Mutating a minibinder against Down syndrome critical region protein 3

Our target was Down syndrome critical region protein 3 from Rotaria, or possibly one domain of it.

Target sequence: MRKLLESTHKIDVPKFKISGNLDSLCCSITKPFSGELIVEESELPIKSIEVQLLRVETCGCAEGFSRDSTEIQNIQIGDGNVVRKIAIPILMLFPRTFTCPTLLTVNFKIEFELSIVLVFEDDRMVSENFPIKLTRY

Starting minibinder: DYKYGFNLRVDDDGYLIRLRRVLDSDGNLVSAEYYINGVRIPVPIVKIENTIYAYDPDDEEWFILPRLPN

A model of the two together, with the target as the first chain:
């Protein structure tokens, strides 16, 4: 298994370990999205941890599918030499005028992702995206 | 109530490792996914008491998956 993956390029970021929890992946837009994470280890200081809500639009056409991603909201949960081994809360409030839930049809999809972004002191970045389902109620 | 846990790391070889798992309210493992550089690795995963183990077919060994924060 790993021998087949050796043909892939290694990621160019510092060594690190993160653990976390999300309270739900199916969320009402009327309630906060919540969770937590812990920086267990990091080779370089982490200067920023950000949480982004992304809207992903997929449109099918005669020539295939296109995918477009739009940042709806960005919050910072860690700033400057992020502390290790202590839980950092994730709490995101959705905009009150936000009314566009997850939509799945044959030719058009509106989906949402939560992106957790780590920015290291030397400006290298890594992100982890979680598909989430948003509902009105 | 489910608990949606994740672990993210870069190992000594420079590979990005992801673990995602879902536990039910009793702590039973509902599902787990293990990824190396974005490729899902279909390895056996079992929970014994409060510890979750995955089998690495390259090393032919079981290893303990990281604990989730509460």
């Amino acid at each position: 298994m790993r021998k087949l993956l050796e043909s892939t390029h290694k990621i160019d970021v510092p060594k690190f370990k993160i653990s976390g929890n999300l309270d739900s992946l199916c969320c009402s837009i009327t309630k906060p999205f919540s969770g937590e994470l812990i920086v267990e280890e990091s080779e370089l200081p982490i200067k920023s941890i950000e949480v982004q809500l992304l809207r992903v639009e997929t449109c099918g056409c005669a020539e295939g599918f296109s995918r477009d991603s739009t940042e709806i909201q960005n919050i910072q949960i860690g700033d400057g030499n992020v502390v290790r081994k202590i839980a950092i809360p994730i709490l995101m409030l959705f905009p009150r005028t936000f009314t566009c839930p997850t939509l799945l049809t044959v030719n058009f999809k509106i989906e949402f992702e939560l992106s957790i972004v780590l920015v290291f002191e030397d400006d290298r970045m890594v992100s982890e995206n979680f598909p989430i389902k948003l509902t009105r109620y | 109530d489910y608990k949606y846990g994740f672990n993210l790391r870069v190992d000594d070889d420079g590979y990005l490792i992801r673990l995602r798992r879902v536990l039910d309210s009793d702590g039973n493992l509902v599902s787990a996914e293990y990824y190396i550089n974005g490729v899902r690795i279909p390895v056996p995963i079992v929970k014994i008491e409060n510890t979750i183990y995955a089998y690495d077919p390259d090393d032919e060994e079981w290893f303990i998956l990281p604990r989730l924060p509460n």

All the structures here were generated by a model, and the effects on binding were predicted from them rather than measured.

The first trial put G5P and N7Y into the binder's first strand, and the calculation strongly disfavored the pair. G5 had only brushed target G20 and N21, and N7 target I18 and S19, yet the mutant could not be placed reliably on the target. Those light contacts did not explain the loss, and the starting design remained our template, the best so far.

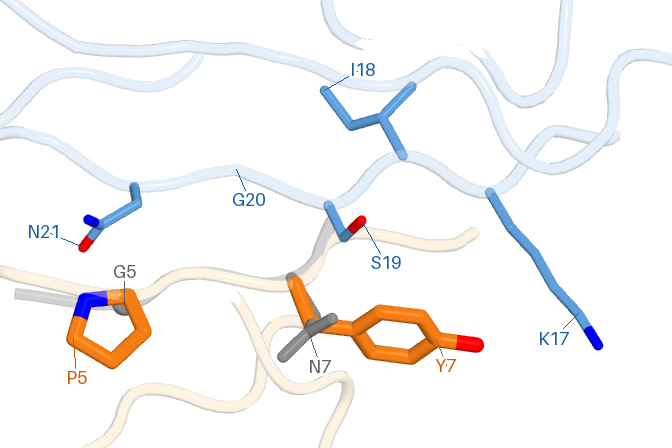
G5P and N7Y near target K17 through N21, with old side chains in gray, new ones in orange and target residues in blue. Here and below, any dashes link polar atoms that lie close in one sampled model; only those that persist from model to model count as bonds in the text.

Next came D11W and G14H, and the modelled interaction got weaker. The tryptophan lay against target L5, and the histidine met target K10 while keeping the backbone hydrogen bond to target I11. However, binder D12 lost its salt bridge to target K15, perhaps a higher price than the new packing could repay.

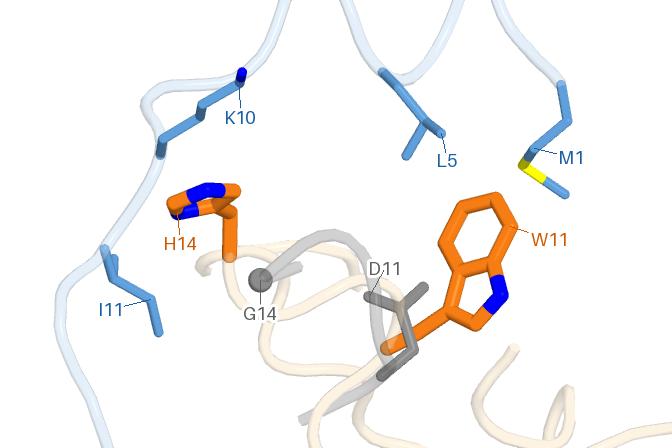
D11W and G14H with target M1, L5, K10 and I11.

Trial 3 combined K3R, G5P and R9W in the first strand, giving a design more likely to bind, by the model. R3 and P5 only grazed the target. W9 rested on target K17 as the arginine had, plausibly a better match because the ring could cover the lysine's hydrocarbon stem without repelling its charge. Binder Y2 also gained a backbone hydrogen bond to target L25. No single mutation could take the credit, and all three entered the template.

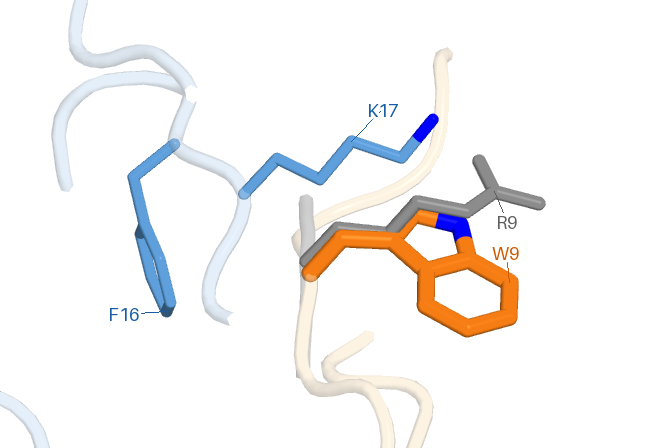
R9W beside target F16 and K17.

With Y15V, N37Q and G38Q, the modelled interaction weakened. Binder Y15, on the second strand, had covered target T8, H9 and K10, whereas the shorter valine made no lasting contact. Q37 kept the hydrogen bond to the backbone of target H9, and Q38 stayed clear, so the missing ring seemed the likeliest cause.

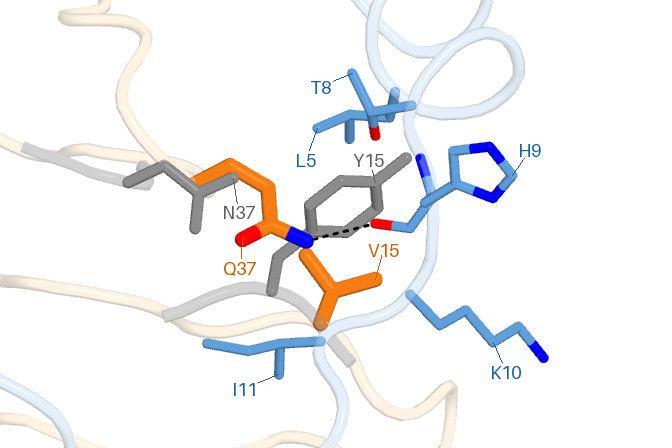
Y15V and N37Q with target L5 and T8 through I11.

Trial 5 tested Y2E, F6N and Y15T, which made binding far less likely, by the model. No dependable complex emerged. In the template, Y2 had touched target S24 and C26, F6 had nestled among target L22, L37 and F130, and Y15 had lain along target T8 to K10. Trading all three rings for polar side chains probably removed too much packing.

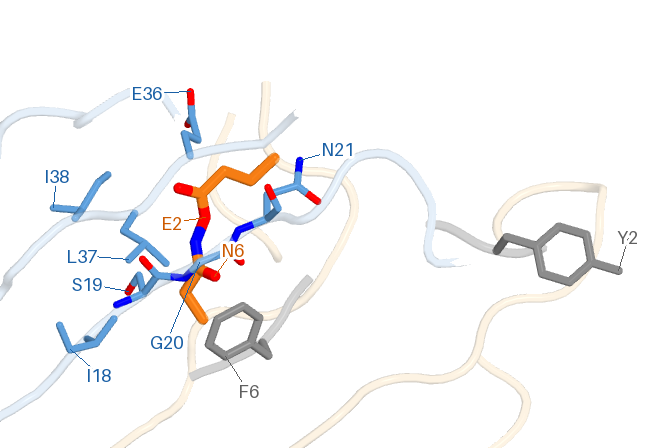
F6N and Y2E, overlaid on the earlier design's pose, with target I18 through N21 and E36 through I38.

Then came L8F and P66A, and the calculation favored them. Binder position 66 had no lasting contact before or after. At position 8, leucine had touched target F16 and E128; phenylalanine kept both, along with the backbone hydrogen bond to target I18, and added packing against I18, I116, L118 and F130. The larger ring probably filled this hydrophobic patch better, though it was never tested alone. Both mutations joined the template.

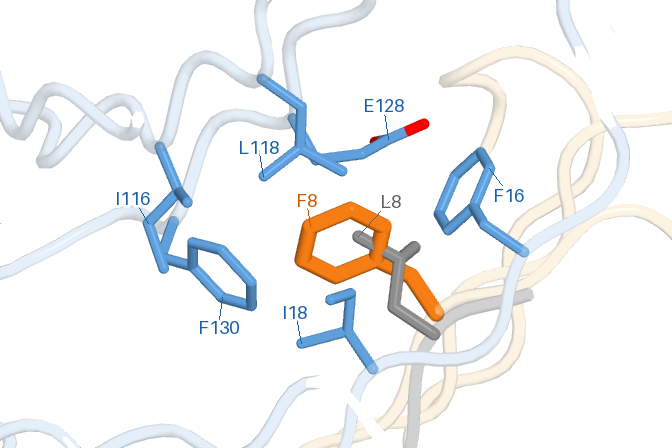
L8F among target F16, I18, I116, L118, E128 and F130.

In trial 7, N7Y, V39I and I48V made the modelled interaction much weaker. Tyrosine sat on target S19 just as asparagine had, I39 skimmed target T8, and V48 stayed off the interface. Binder D13 lost a backbone hydrogen bond to target K10, but the contacts hardly accounted for so large a drop.

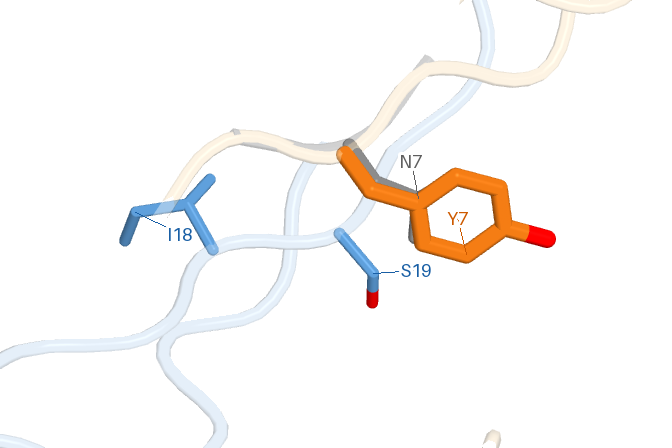
N7Y beside target I18 and S19.

Trial 8 paired N7Y with I45V and was also heavily disfavored by the calculation. Y7 again met target S19, and V45 had no stable partner, while binder V10 lost its backbone pairing with target F16. Tyrosine 7 had now fared badly with three different sets of companions, which suggested that this strand position tolerated the bulky ring poorly.

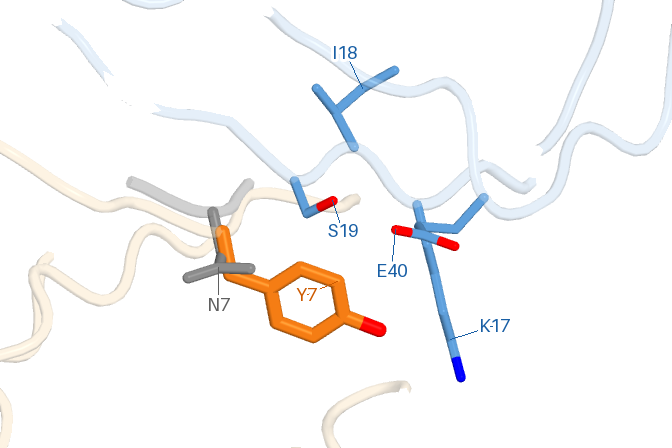
N7Y with target K17, I18, S19 and E40.

R3E, R20F and N37S followed, and the design was less likely to bind, by the model. On the second strand, R20 had both leaned on target F130 and hydrogen-bonded to the backbone of P131. Phenylalanine touched target F130 and L25 but could not donate that bond, which may have mattered. E3 remained peripheral, and S37 gained contacts with target T8 and H9.

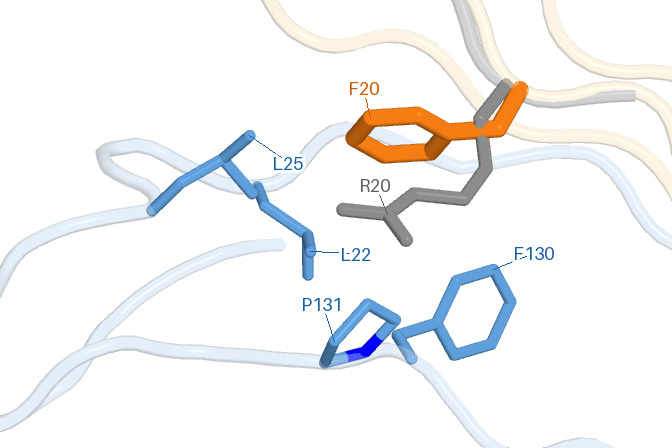
R20F near target L22, L25, F130 and P131.

Trial 10 brought Y4H, D13P and G38T, and the modelled interaction weakened sharply. Histidine preserved the backbone pairing with target L22 but lost the tyrosine's contacts with target D23 and S24. P13 still bonded to target K10, and T38 stayed out of contact. Reduced packing or strain in the two mutated loops could have been responsible.

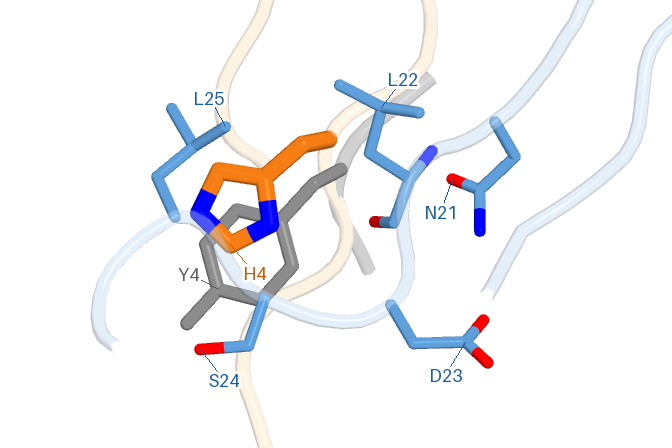
Y4H alongside target N21 through L25.

The loop mutations G38A and V39A were disfavored by the calculation. Neither position held a contact with the target before or after. Nearby, binder R20 gained a salt bridge to target E128 while binder L16 lost touch with it. These exchanges offered no clear explanation.

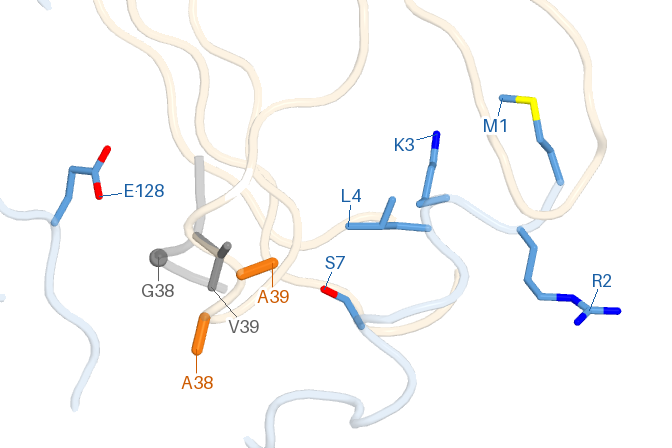
G38A and V39A with target M1 through L4, S7 and E128.

In trial 12 we had Y15F and L16F, and binding became much less likely, by the model. Position 15 made only glancing contact in either form. The new ring at binder position 16 still met target I11, F16 and V126, but no longer E128. In the first strand, binder Y4, N7 and F8 each lost a contact, so the extra bulk may have disturbed the neighboring strand's fit.

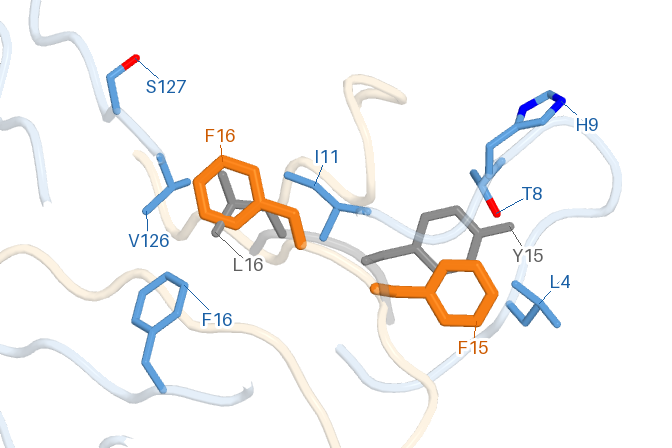
Binder Y15F and L16F with target residues including T8, I11, F16 and V126.

Y4E, Y15G and N37T came next, and the calculation went strongly against them, finding no trustworthy bound arrangement. Binder Y4 had spread across target L22 to L25, whereas Y15 and N37 made only faint contact. Glutamate probably suited those leucines and the acidic target D23 poorly, and glycine may also have loosened the binder's second strand.

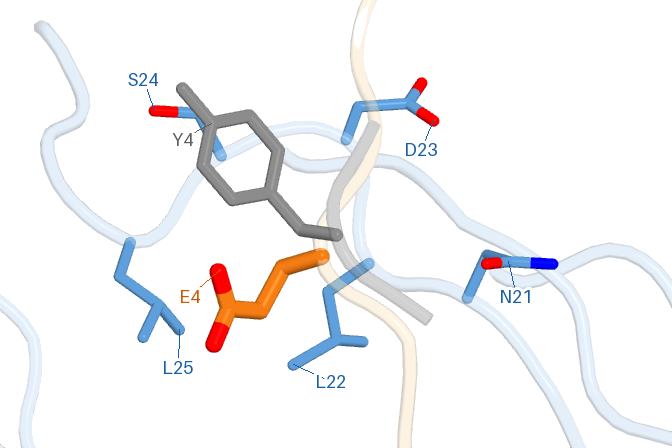
Y4E with target N21 through L25.

Trial 14, with G38R and P42L, left the modelled interaction essentially unchanged. Both loop positions remained without a lasting target partner, and a hydrogen bond to the backbone of target N129 simply passed from binder R18 to R20. The template stayed as it was.

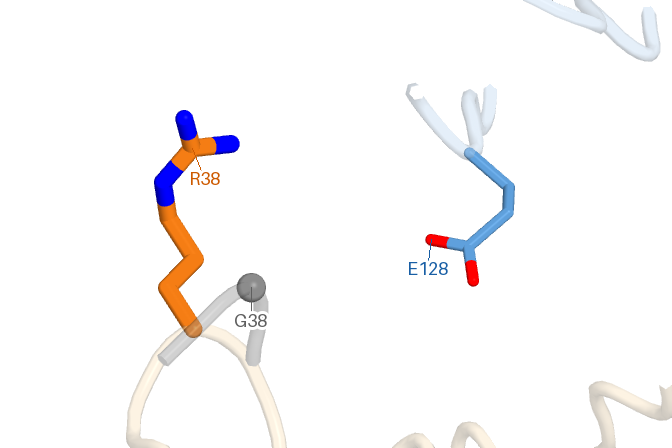
G38R shown with target E128.

When P42L was paired with D12R instead, the modelled interaction got weaker. Binder D12 had formed a salt bridge with target K15; arginine, carrying the same charge as lysine, scarcely reached it. L42 again lay off the interface and had been tolerated in the previous pair, so the charge reversal was the more plausible cause.

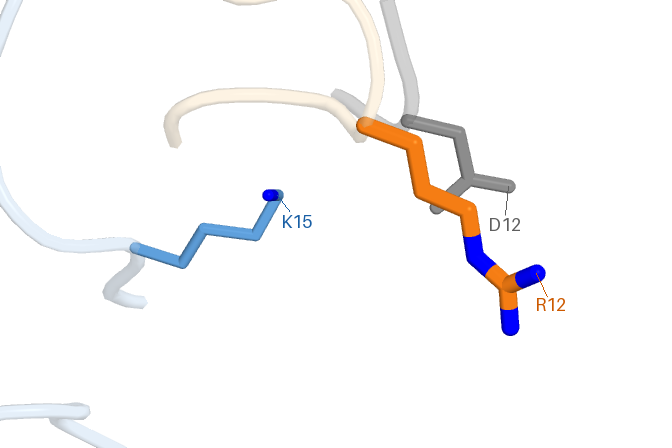
D12R near target K15.

Trial 16 joined F6N to R18W, and the design was far less likely to bind, by the model. It had no convincing position on the target. F6 had sat against target L22, I116 and F130, while R18 had made a salt bridge with target E128. Both designs carrying N6 had now fared very badly, consistent with a need for hydrophobic bulk there, although the lost charge could also have contributed.

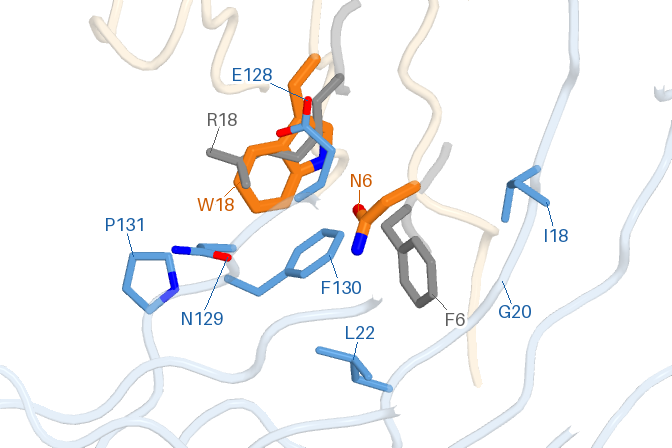
F6N and R18W, overlaid on the earlier design's pose, with target I18, G20, L22 and E128 through P131.

F8N with P42K was strongly disfavored by the calculation, and the bound structure was left uncertain. Binder P42 had been away from the interface, but F8 had occupied the patch around target F16, I18, I116, L118 and F130. A small amide would cover less of that surface and be costly to bury, which probably explained the result.

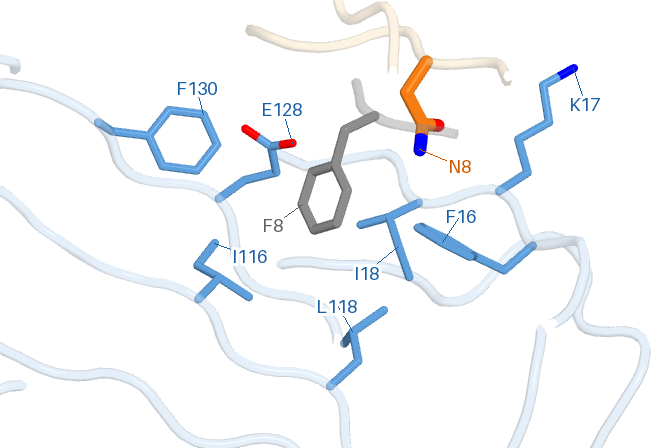
F8N, overlaid on the earlier design's pose, with target residues including F16, I18, I116, L118 and F130.

Trial 18 introduced R21L and F63I, and the modelled interaction got stronger. Position 21, on the second strand, never settled against the target, and I63, on the sixth, only grazed target M1. Elsewhere, binder R20 gained a salt bridge to target E128 and took over R18's bond to the backbone of N129, while R18 bonded to that of target S127. Similar R20 contacts had appeared in trial 11 without benefit, so the reason remained unclear. Both mutations were carried into the template.

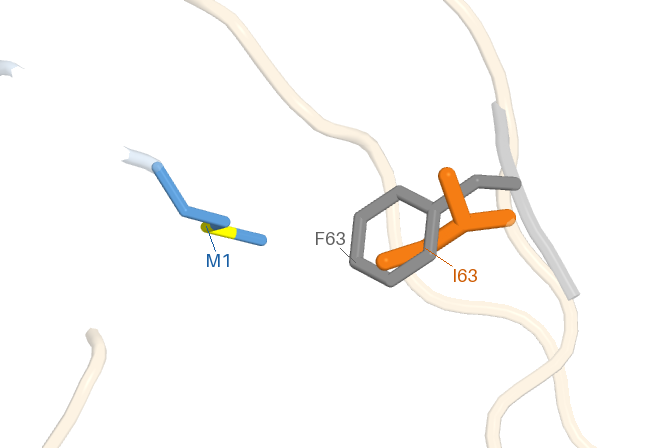
F63I near target M1, with the old binder overlaid on the new pose.

F6M and R18Q then made binding less likely, by the model. Methionine retained the backbone pairing with target G20 and most of the ring's neighbors, including target L22, L37, I116 and F130. Glutamine still touched target E128 but could not form a salt bridge, and binder R20 lost its own bridge too. The missing charge pairing was a likely cause, though methionine may have shared the blame.

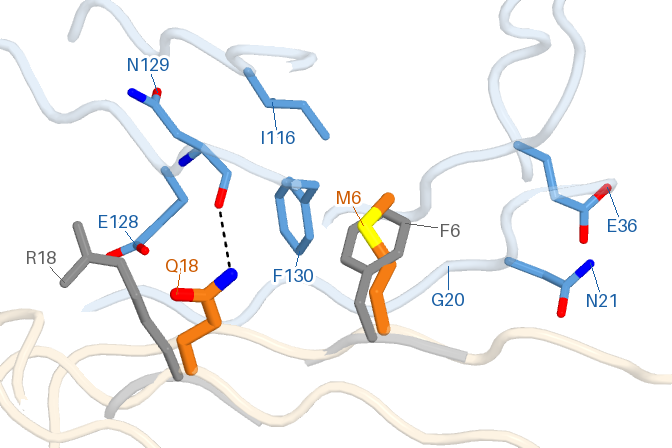
F6M and R18Q with target G20, N21, E36, I116 and E128 through F130.

The best design was therefore the template from trial 18, carrying K3R, G5P, L8F, R9W, R21L, F63I and P66A. By the model, it was far more likely to bind than the starting design, and its interface was predicted with confidence.

Final sequence: DYRYPFNFWVDDDGYLIRLRLVLDSDGNLVSAEYYINGVRIPVPIVKIENTIYAYDPDDEEWIILARLPN

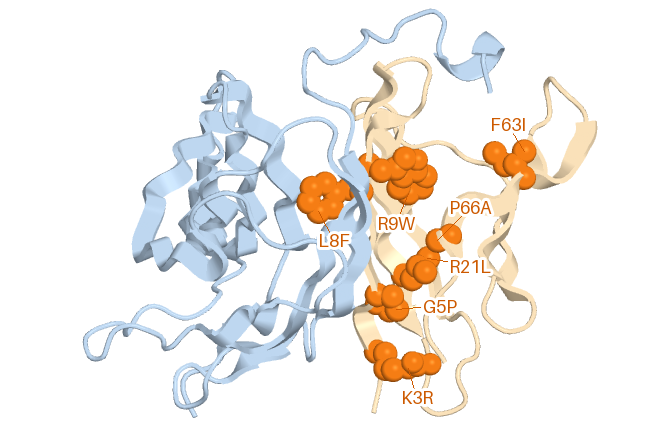
The final complex, with the target in pale blue, the binder in pale orange and side chains that differ from the start as orange spheres.

So what did this target want? The predictions favored a binder strand whose positions 4, 6, 8 and 10 paired, backbone to backbone, with target L22, G20, I18 and F16. Along it they preferred aromatic side chains: binder Y4 over target L22 to L25, and F6 and F8 on the hydrophobic surface running from target F16 to F130. Binder W9 lay on target K17, and a leucine at position 16 fitted against target I11, F16 and V126.

Around that core, the predictions favored complementary charges, with an acid at binder position 12 for target K15 and arginines at 18 and 20 for target E128. In the best design, binder D56, D58 and D59 also engaged the target's first few residues, though no trial tested them. The changes to avoid, bearing in mind that mutations always came in groups, were small or polar replacements for the rings at binder positions 4, 6 and 8, tyrosine at 7, loss of the tyrosine at 15, extra bulk at 16, and removal of those charge pairs.